An exposed aspartate, courted by arginine and serine side chains from the binder, stands out from an otherwise largely hydrophobic site on this plasmid mobilization protein from the Pseudomonas putida group.

The target sequence is: MIDKKKDRKDKRITVRLTHGELRVLEKKIAEAGYKTVGAFIRDFVVNLKPQVKVGGDVVLVARELMALSSLVSSSAGKSELIKKIKEIDRINVGGAL

The starting two-helix minibinder is: SDEEIEEGIASLRRIRERFRAAVEKAKAKIAASGDSSSEAKMQLAFLEAIYKGGEAVFDIVFEKLRQ

This is the structural model for those sequences.
Amino acid sequence: MIDKKKDRKDKRITVRLTHGELRVLEKKIAEAGYKTVGAFIRDFVVNLKPQVKVGGDVVLVARELMALSSLVSSSAGKSELIKKIKEIDRINVGGAL
Amino acid sequence: SDEEIEEGIASLRRIRERFRAAVEKAKAKIAASGDSSSEAKMQLAFLEAIYKGGEAVFDIVFEKLRQ
């Protein structure tokens, strides 16, 4: 069982919406199957599953940057960082060719 | 070795340019559409967050390689 003490939902934000904005938000929440606005926003933020039609390039690079960030956070040495960087560069070049 | 580090820096620079180009292309597409809906605003905020987060990662990794 993971310790949930650090995952407490004890912060609040407030936003102002027009009536039209609220109706759109309510529809999107219902269509996604969420019961509350809070659940929808938290899941959207955590998962970063945007409905942005921006092409795969942004998503691909963002995923690889997250992997690099993880290596830095784990105190990886230069050799390991270079290995990962070259891997990312090779995959992106191969994908374009 | 110093040669491997320079190769890594060159590779990282190429990746950063592709990242910047992809983000700018995505932002330009939304701007050109003229869409100012709440959904378009969320998409732009998401892209800006990705851009800022990605640039921070690039900066940290460049610094580590050059130390």

Every structure and shift in binding here is computed, not measured. Changes are always to the binder, and the contact partners named belong to the target, including that aspartate, Asp89. Each variant builds on the best design so far, the parent.

We begin with Ile5Thr, Ala26Asn, Phe46Tyr and Ile60Glu. Ile5 rests on target Ile82, Ala26 grazes Val54 and Val58, Phe46 meets Leu48 and Val52, and Ile60 meets Val72. This variant is predicted to outbind the parent and replaces it. Asn26 hydrogen-bonds to Asp57 and the Gly55 backbone, while Tyr46 lies against Val52 and Val54. The new hydrogen bonds may contribute, though no change is isolated.

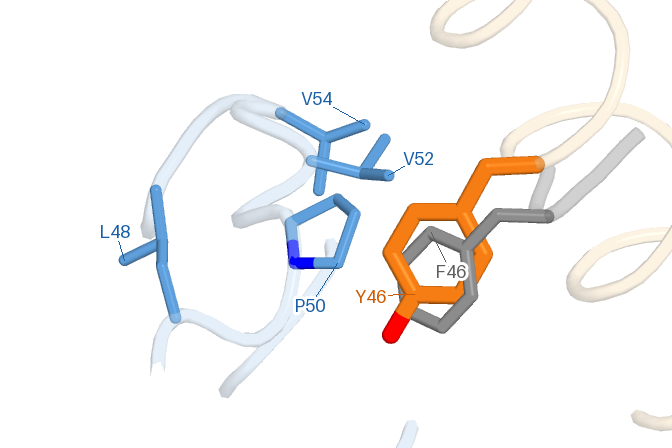
Phe46Tyr, with the old side chain gray, the new one orange, and target Leu48, Val52 and Val54 blue. Only one of the repeated predictions is pictured each time, with dashes for its possible hydrogen bonds; some don't hold up in repeat predictions, and the text doesn't count them.

Glu7Trp and Val57Leu alter a salt bridge to target Lys86 and contacts with Leu65 and Ser69. With these, engagement will likely be impaired. Leu57 adds Leu68, but Trp7 merely leans on Lys86, so losing the charge pair may be the cost.

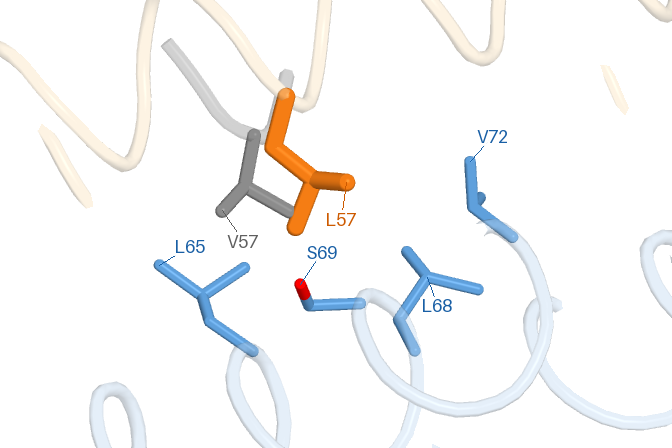
Val57Leu beside target Leu65, Leu68 and Ser69.

Glu7Met replaces the same glutamate, together with Leu65Phe, where the binder's leucine touches target Ile82, Ile85 and, through a backbone hydrogen bond, Lys78. The computed call is unfavorable. Phe65 keeps those neighbors without the hydrogen bond, and Met7 only brushes Lys86, again suggesting that polar links matter here.

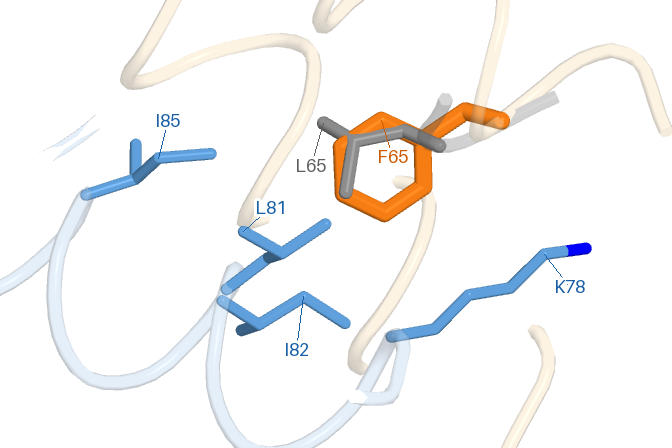
Leu65Phe among target Lys78, Ile82 and Ile85.

Next come Glu7Gln, Arg14Ile, Phe19Tyr and Val61Met. Glu7 and Arg14 pair with target Lys86 and Asp89, Phe19 covers target Val61 and Leu65, and binder Val61 meets Leu81. In the model, the changes seem to hurt. Tyr19 keeps the same partners and Met61 reaches Leu68, Val72 and Ile85, but both salt bridges go, probably outweighing Gln7's hydrogen bond to Lys86.

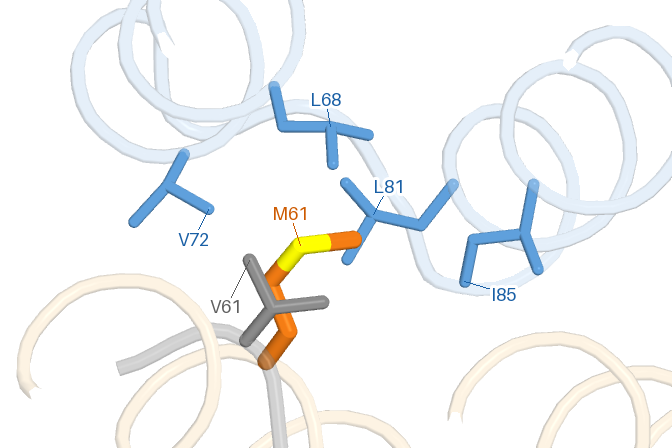
Val61Met among target Leu68, Val72, Leu81 and Ile85.

Arg18Tyr and Gln43Asn replace an arginine that pairs with target Asp89 and touches Asn92, and a glutamine bonded to the Lys53 backbone. This binder is expected to outbind the parent and is carried forward. Tyr18 lies on target Val61 and Val93, a hydrophobic patch that plausibly suits a ring, while the shorter Asn43 bonds to the Val52 backbone. Either could be responsible.

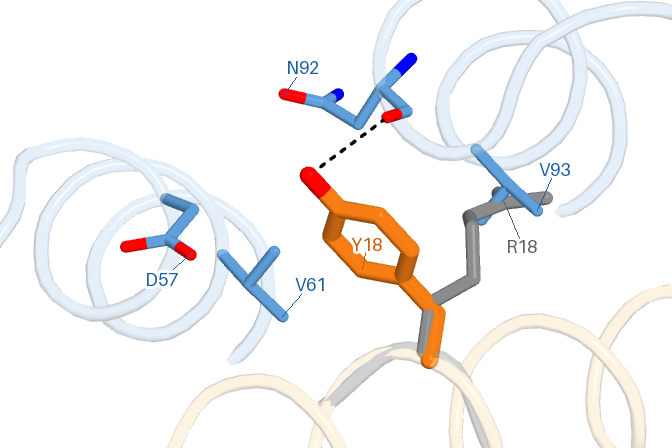
Arg18Tyr near target Val61, Asn92 and Val93, with the old binder laid onto the new pose.

Ile15Tyr, Asp35Ile and Lys64Tyr follow. Ile15 sits against target Ile85, Ile88 and Asp89, Asp35 grazes Val52, and Lys64 touches Leu81. Engagement is predicted to be impaired. Tyr15 and Tyr64 gain hydrogen bonds to Asn92 and the Ala76 backbone, but Ile35 has no steady partner and binder Phe19 loses target Leu65. The bulk at 15 may disturb nearby packing.

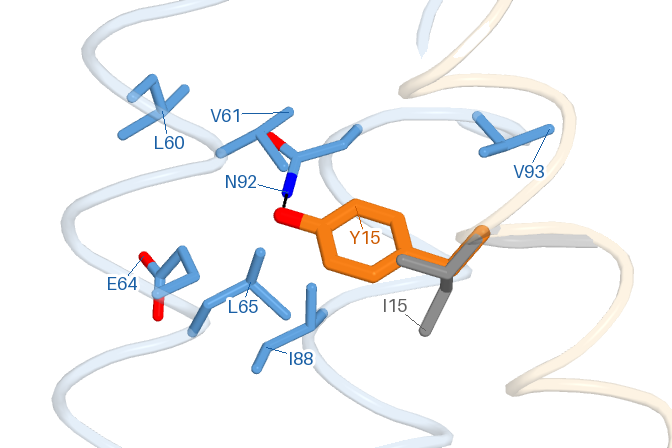
Ile15Tyr among target Val61, Ile88 and Asn92.

Thr5Leu and Phe19Val change a threonine skimming target Lys78 and Ile82, and the ring over Val61 and Leu65. The modelled effect is unfavorable. Leu5 only skims Ile82, and Val19 keeps target Val61 but appears too short to reach Leu65.

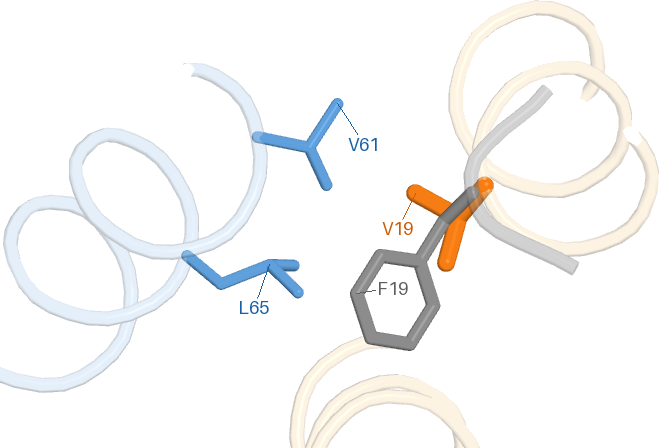
Phe19Val beside target Val61 and Leu65.

With Glu39Asn and Val57Ile, the old glutamate touches target Gln51, and the valine Leu65 and Ser69. The changes seem to do essentially nothing to predicted binding. Both new residues keep those partners, presumably the reason, and the parent stays.

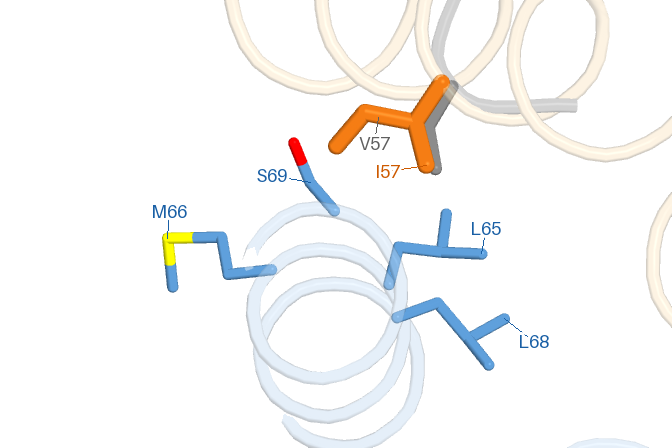
Val57Ile beside target Leu65, Met66 and Ser69.

Val57Ile returns with Lys25Arg and Ala56Arg. Lys25 pairs with target Asp57, while Ala56 has no lasting contact. This binder is predicted to roughly match the parent and is not kept. Arg25 preserves the salt bridge, Arg56 finds no partner, and Ile57's added contact with Met66 apparently counts for little here.

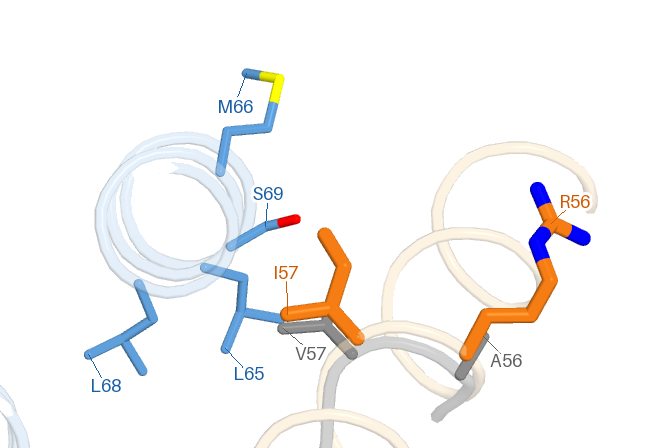
Val57Ile and Ala56Arg near target Leu65, Met66 and Ser69.

Another variant combines Glu4Pro, Leu12Gly, Phe19Leu and Met42Phe. Glu4 brushes target Ile82, Leu12 rests on Ile85, Phe19 spans Val61 and Leu65, and Met42 has no steady partner. Engagement is expected to suffer. Gly12 scarcely reaches Ile85, and Leu19 loses target Leu65. Thinner packing is a likely cause, and glycine and proline can also destabilize a helix.

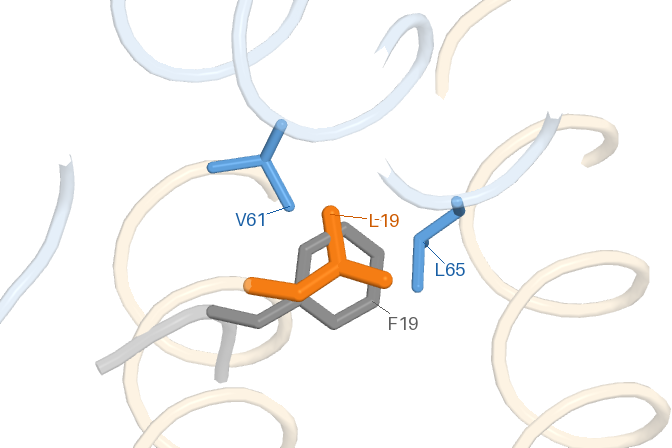
Phe19Leu beside target Val61 and Leu65.

Phe19Tyr and Val57Ile now accompany Lys29Arg. Phe19 and Val57 both touch target Leu65, along with Val61 and Ser69 respectively, while Lys29 is unengaged. The computed call is favorable, making this the parent. Tyr19 extends to Val58 and Ala62, Arg29 hydrogen-bonds to the Lys53 backbone, and Ile57 adds Met66. Arg29 is a tempting explanation, being the only change not seen before, but the others were tried in different company.

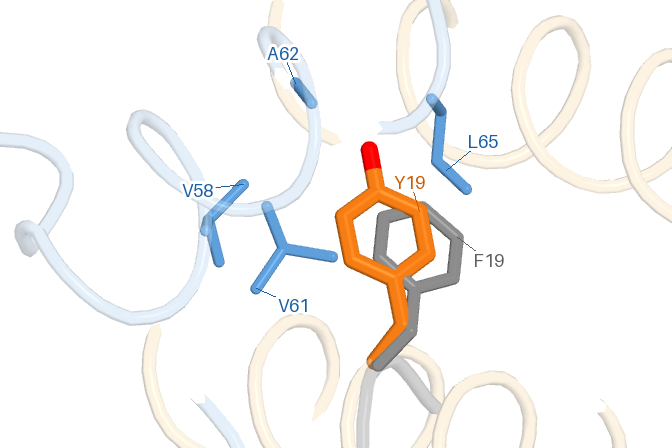
Phe19Tyr among target Val58, Val61, Ala62 and Leu65.

Tyr19Phe, Asn26Ala and Tyr46Phe restore starting residues, alongside Asn43Met. Tyr19 covers the patch just described, Asn26 bonds to target Gly55 and Asp57, Asn43 bonds to Val52, and Tyr46 touches Val54. The set seems to hurt predicted binding. Phe19 covers less, and although Met43 and Phe46 touch Val54, the hydrogen bonds from binder positions 26, 29 and 43 vanish, probably loosening the hold on the target loop.

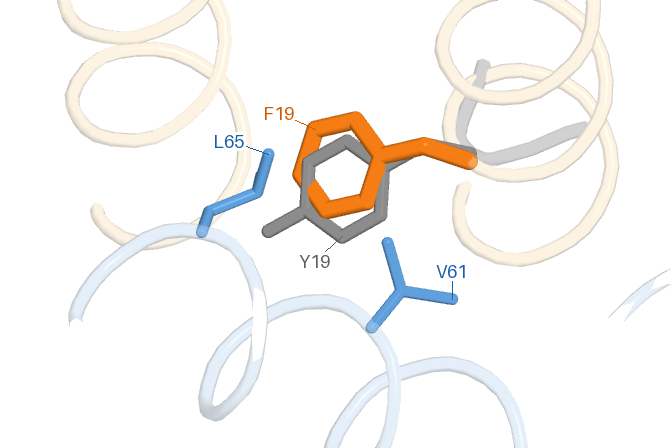
Tyr19Phe beside target Val61 and Leu65, with the old binder laid onto the new pose.

Consider Ile15Leu, Ile30Arg and Val61Ile. Ile15 nestles among target Ile85, Ile88, Asp89 and Val93, Ile30 meets Val52, and binder Val61 meets Leu81. This binder is predicted to underperform the parent by a wide margin. Leu15 touches only target Val61 and Ile88, Ile61 shifts to Leu68, and Arg30 takes over Arg29's bond to Lys53. Side-chain shape may matter as much as hydrophobicity here.

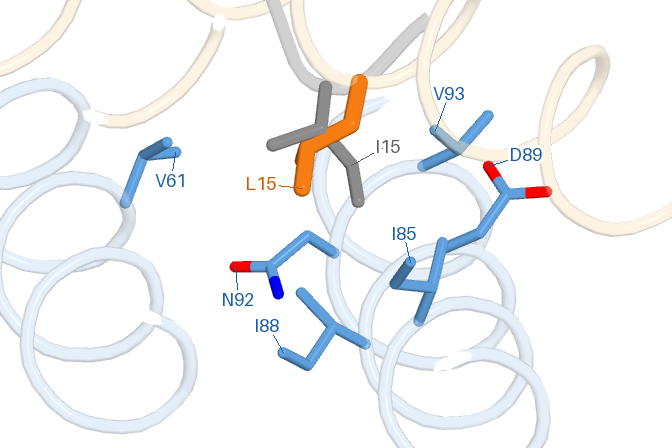
Ile15Leu among target Val61, Ile85, Ile88 and Asp89.

Ala21Ser and Gly53Glu alter positions without steady target contacts. With them, modelled engagement is about preserved, and the parent stands. Ser21 stays unengaged and Glu53 reaches Met66, while binder Glu39 loses its salt bridge to target Lys53, perhaps an even trade.

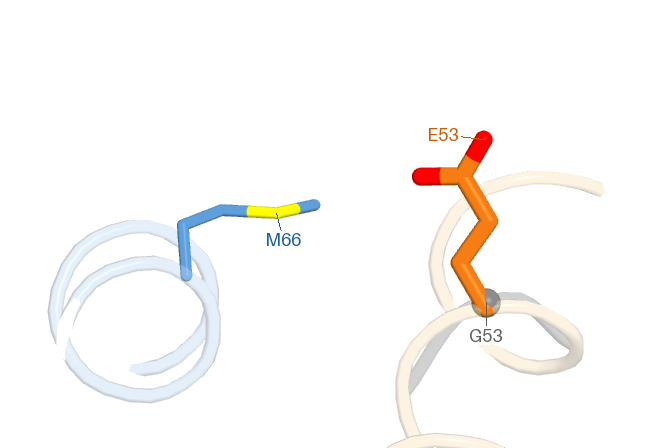
Gly53Glu beside target Met66.

Arg14Glu, Tyr19Val, Glu39Asp and Glu60His come together. Arg14 and Glu39 pair with target Asp89 and Lys53, Tyr19 covers its hydrophobic patch, and Glu60 touches Val72. The prediction is strongly unfavorable. His60 keeps Val72, but Glu14 faces Asp89 with like charge, Val19 retains only target Val61, and Asp39 disengages. Repulsion and lost packing probably compound each other.

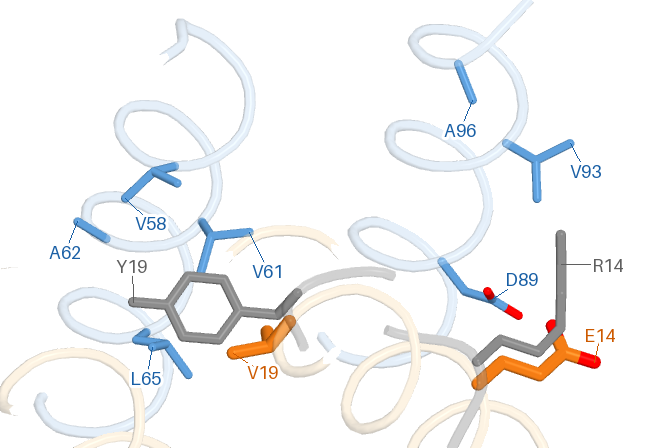
Tyr19Val and Arg14Glu near target Val61, Leu65 and Asp89.

Glu3Arg joins Lys25Arg and Ala56Arg. Of the old residues, only Lys25 steadily engages the target, at Asp57. These changes seem to leave computed binding about level and are not kept. Arg25 maintains the salt bridge and the other arginines find no partner, which would explain it.

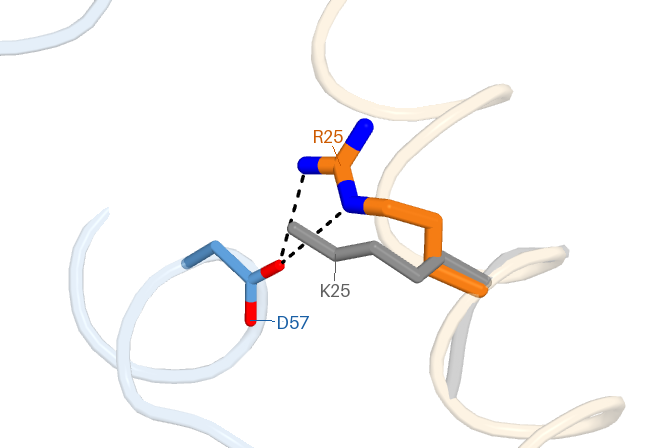
Lys25Arg beside target Asp57.

Then come Tyr18Gly, Val23Leu, Asp35Asn and Glu60Lys. Tyr18 lies across target Asp57, Val61 and Val93, while the others touch Val58, Val52 and Val72 respectively. This binder is expected to underperform the parent. Leu23 and Asn35 keep their partners, but Gly18 loses contact and Lys60 only grazes Val72. The missing ring is a plausible cause.

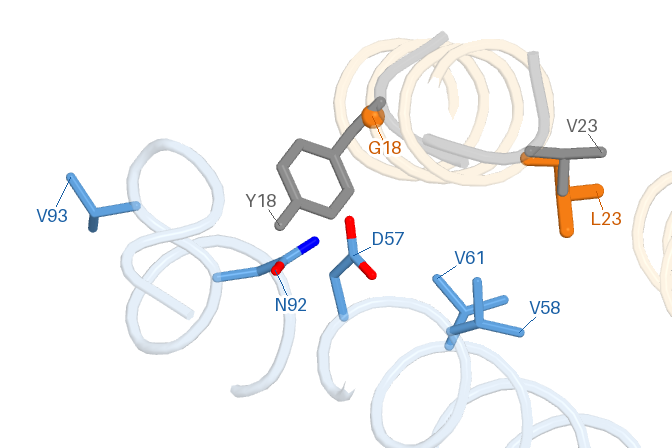
Tyr18Gly and Val23Leu near target Asp57, Val58, Val61 and Val93.

Ser33Ile and Gly34Ala change a serine brushing target Val52 and an unengaged loop glycine. Engagement is predicted to be roughly preserved, so the parent stays. Ile33 settles against Pro50 and Val52, possibly offset by binder Tyr19 losing Val58 and Ala62.

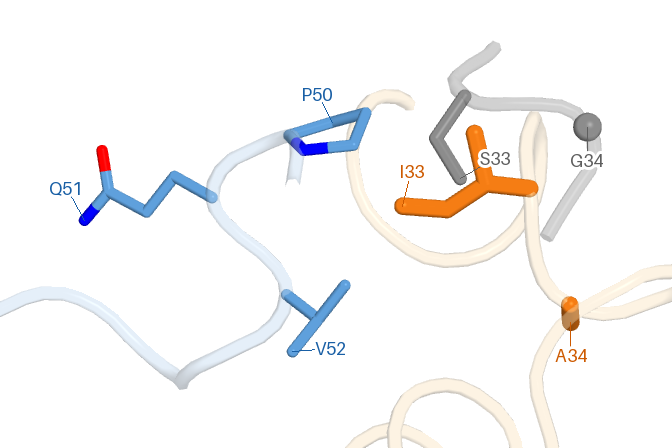
Ser33Ile and Gly34Ala near target Pro50, Gln51 and Val52.

The best design carries Ile5Thr, Arg18Tyr, Phe19Tyr, Ala26Asn, Lys29Arg, Gln43Asn, Phe46Tyr, Val57Ile and Ile60Glu. It is predicted to bind far better than the start, with a confidently modelled interface.

Its sequence is: SDEETEEGIASLRRIREYYRAAVEKNKARIAASGDSSSEAKMNLAYLEAIYKGGEAIFDEVFEKLRQ

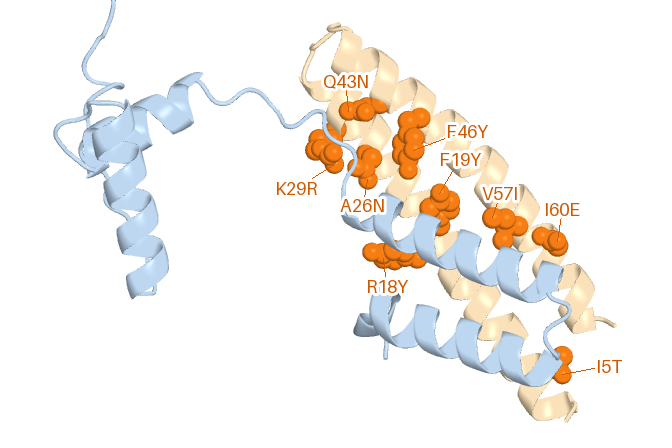
The final complex, with the target pale blue, the binder pale orange, and side chains that differ from the start as orange spheres.

Because changes always came in groups, the preferences at single positions are inferences. The predictions favor a hydrophobic center on the binder: Leu12 and Ile15 against target Ile85 and its neighbors, aromatic rings at 18 and 19 over target Val61, Val93 and Leu65, and valine or isoleucine at 57. Around it they favor complementary charges, with Glu7 facing target Lys86, Arg14 facing Asp89, and lysine or arginine at 25 facing Asp57. Along the target loop from Val52 to Gly55, they favor side chains that hydrogen-bond to its backbone, here Asn26, Arg29 and Asn43.

Adding arginines away from the interface brings no predicted gain. The predictions argue against shrinking binder positions 12, 18 or 19, reshaping Ile15, removing the charges at 7 and 14, and placing an acid opposite target Asp89.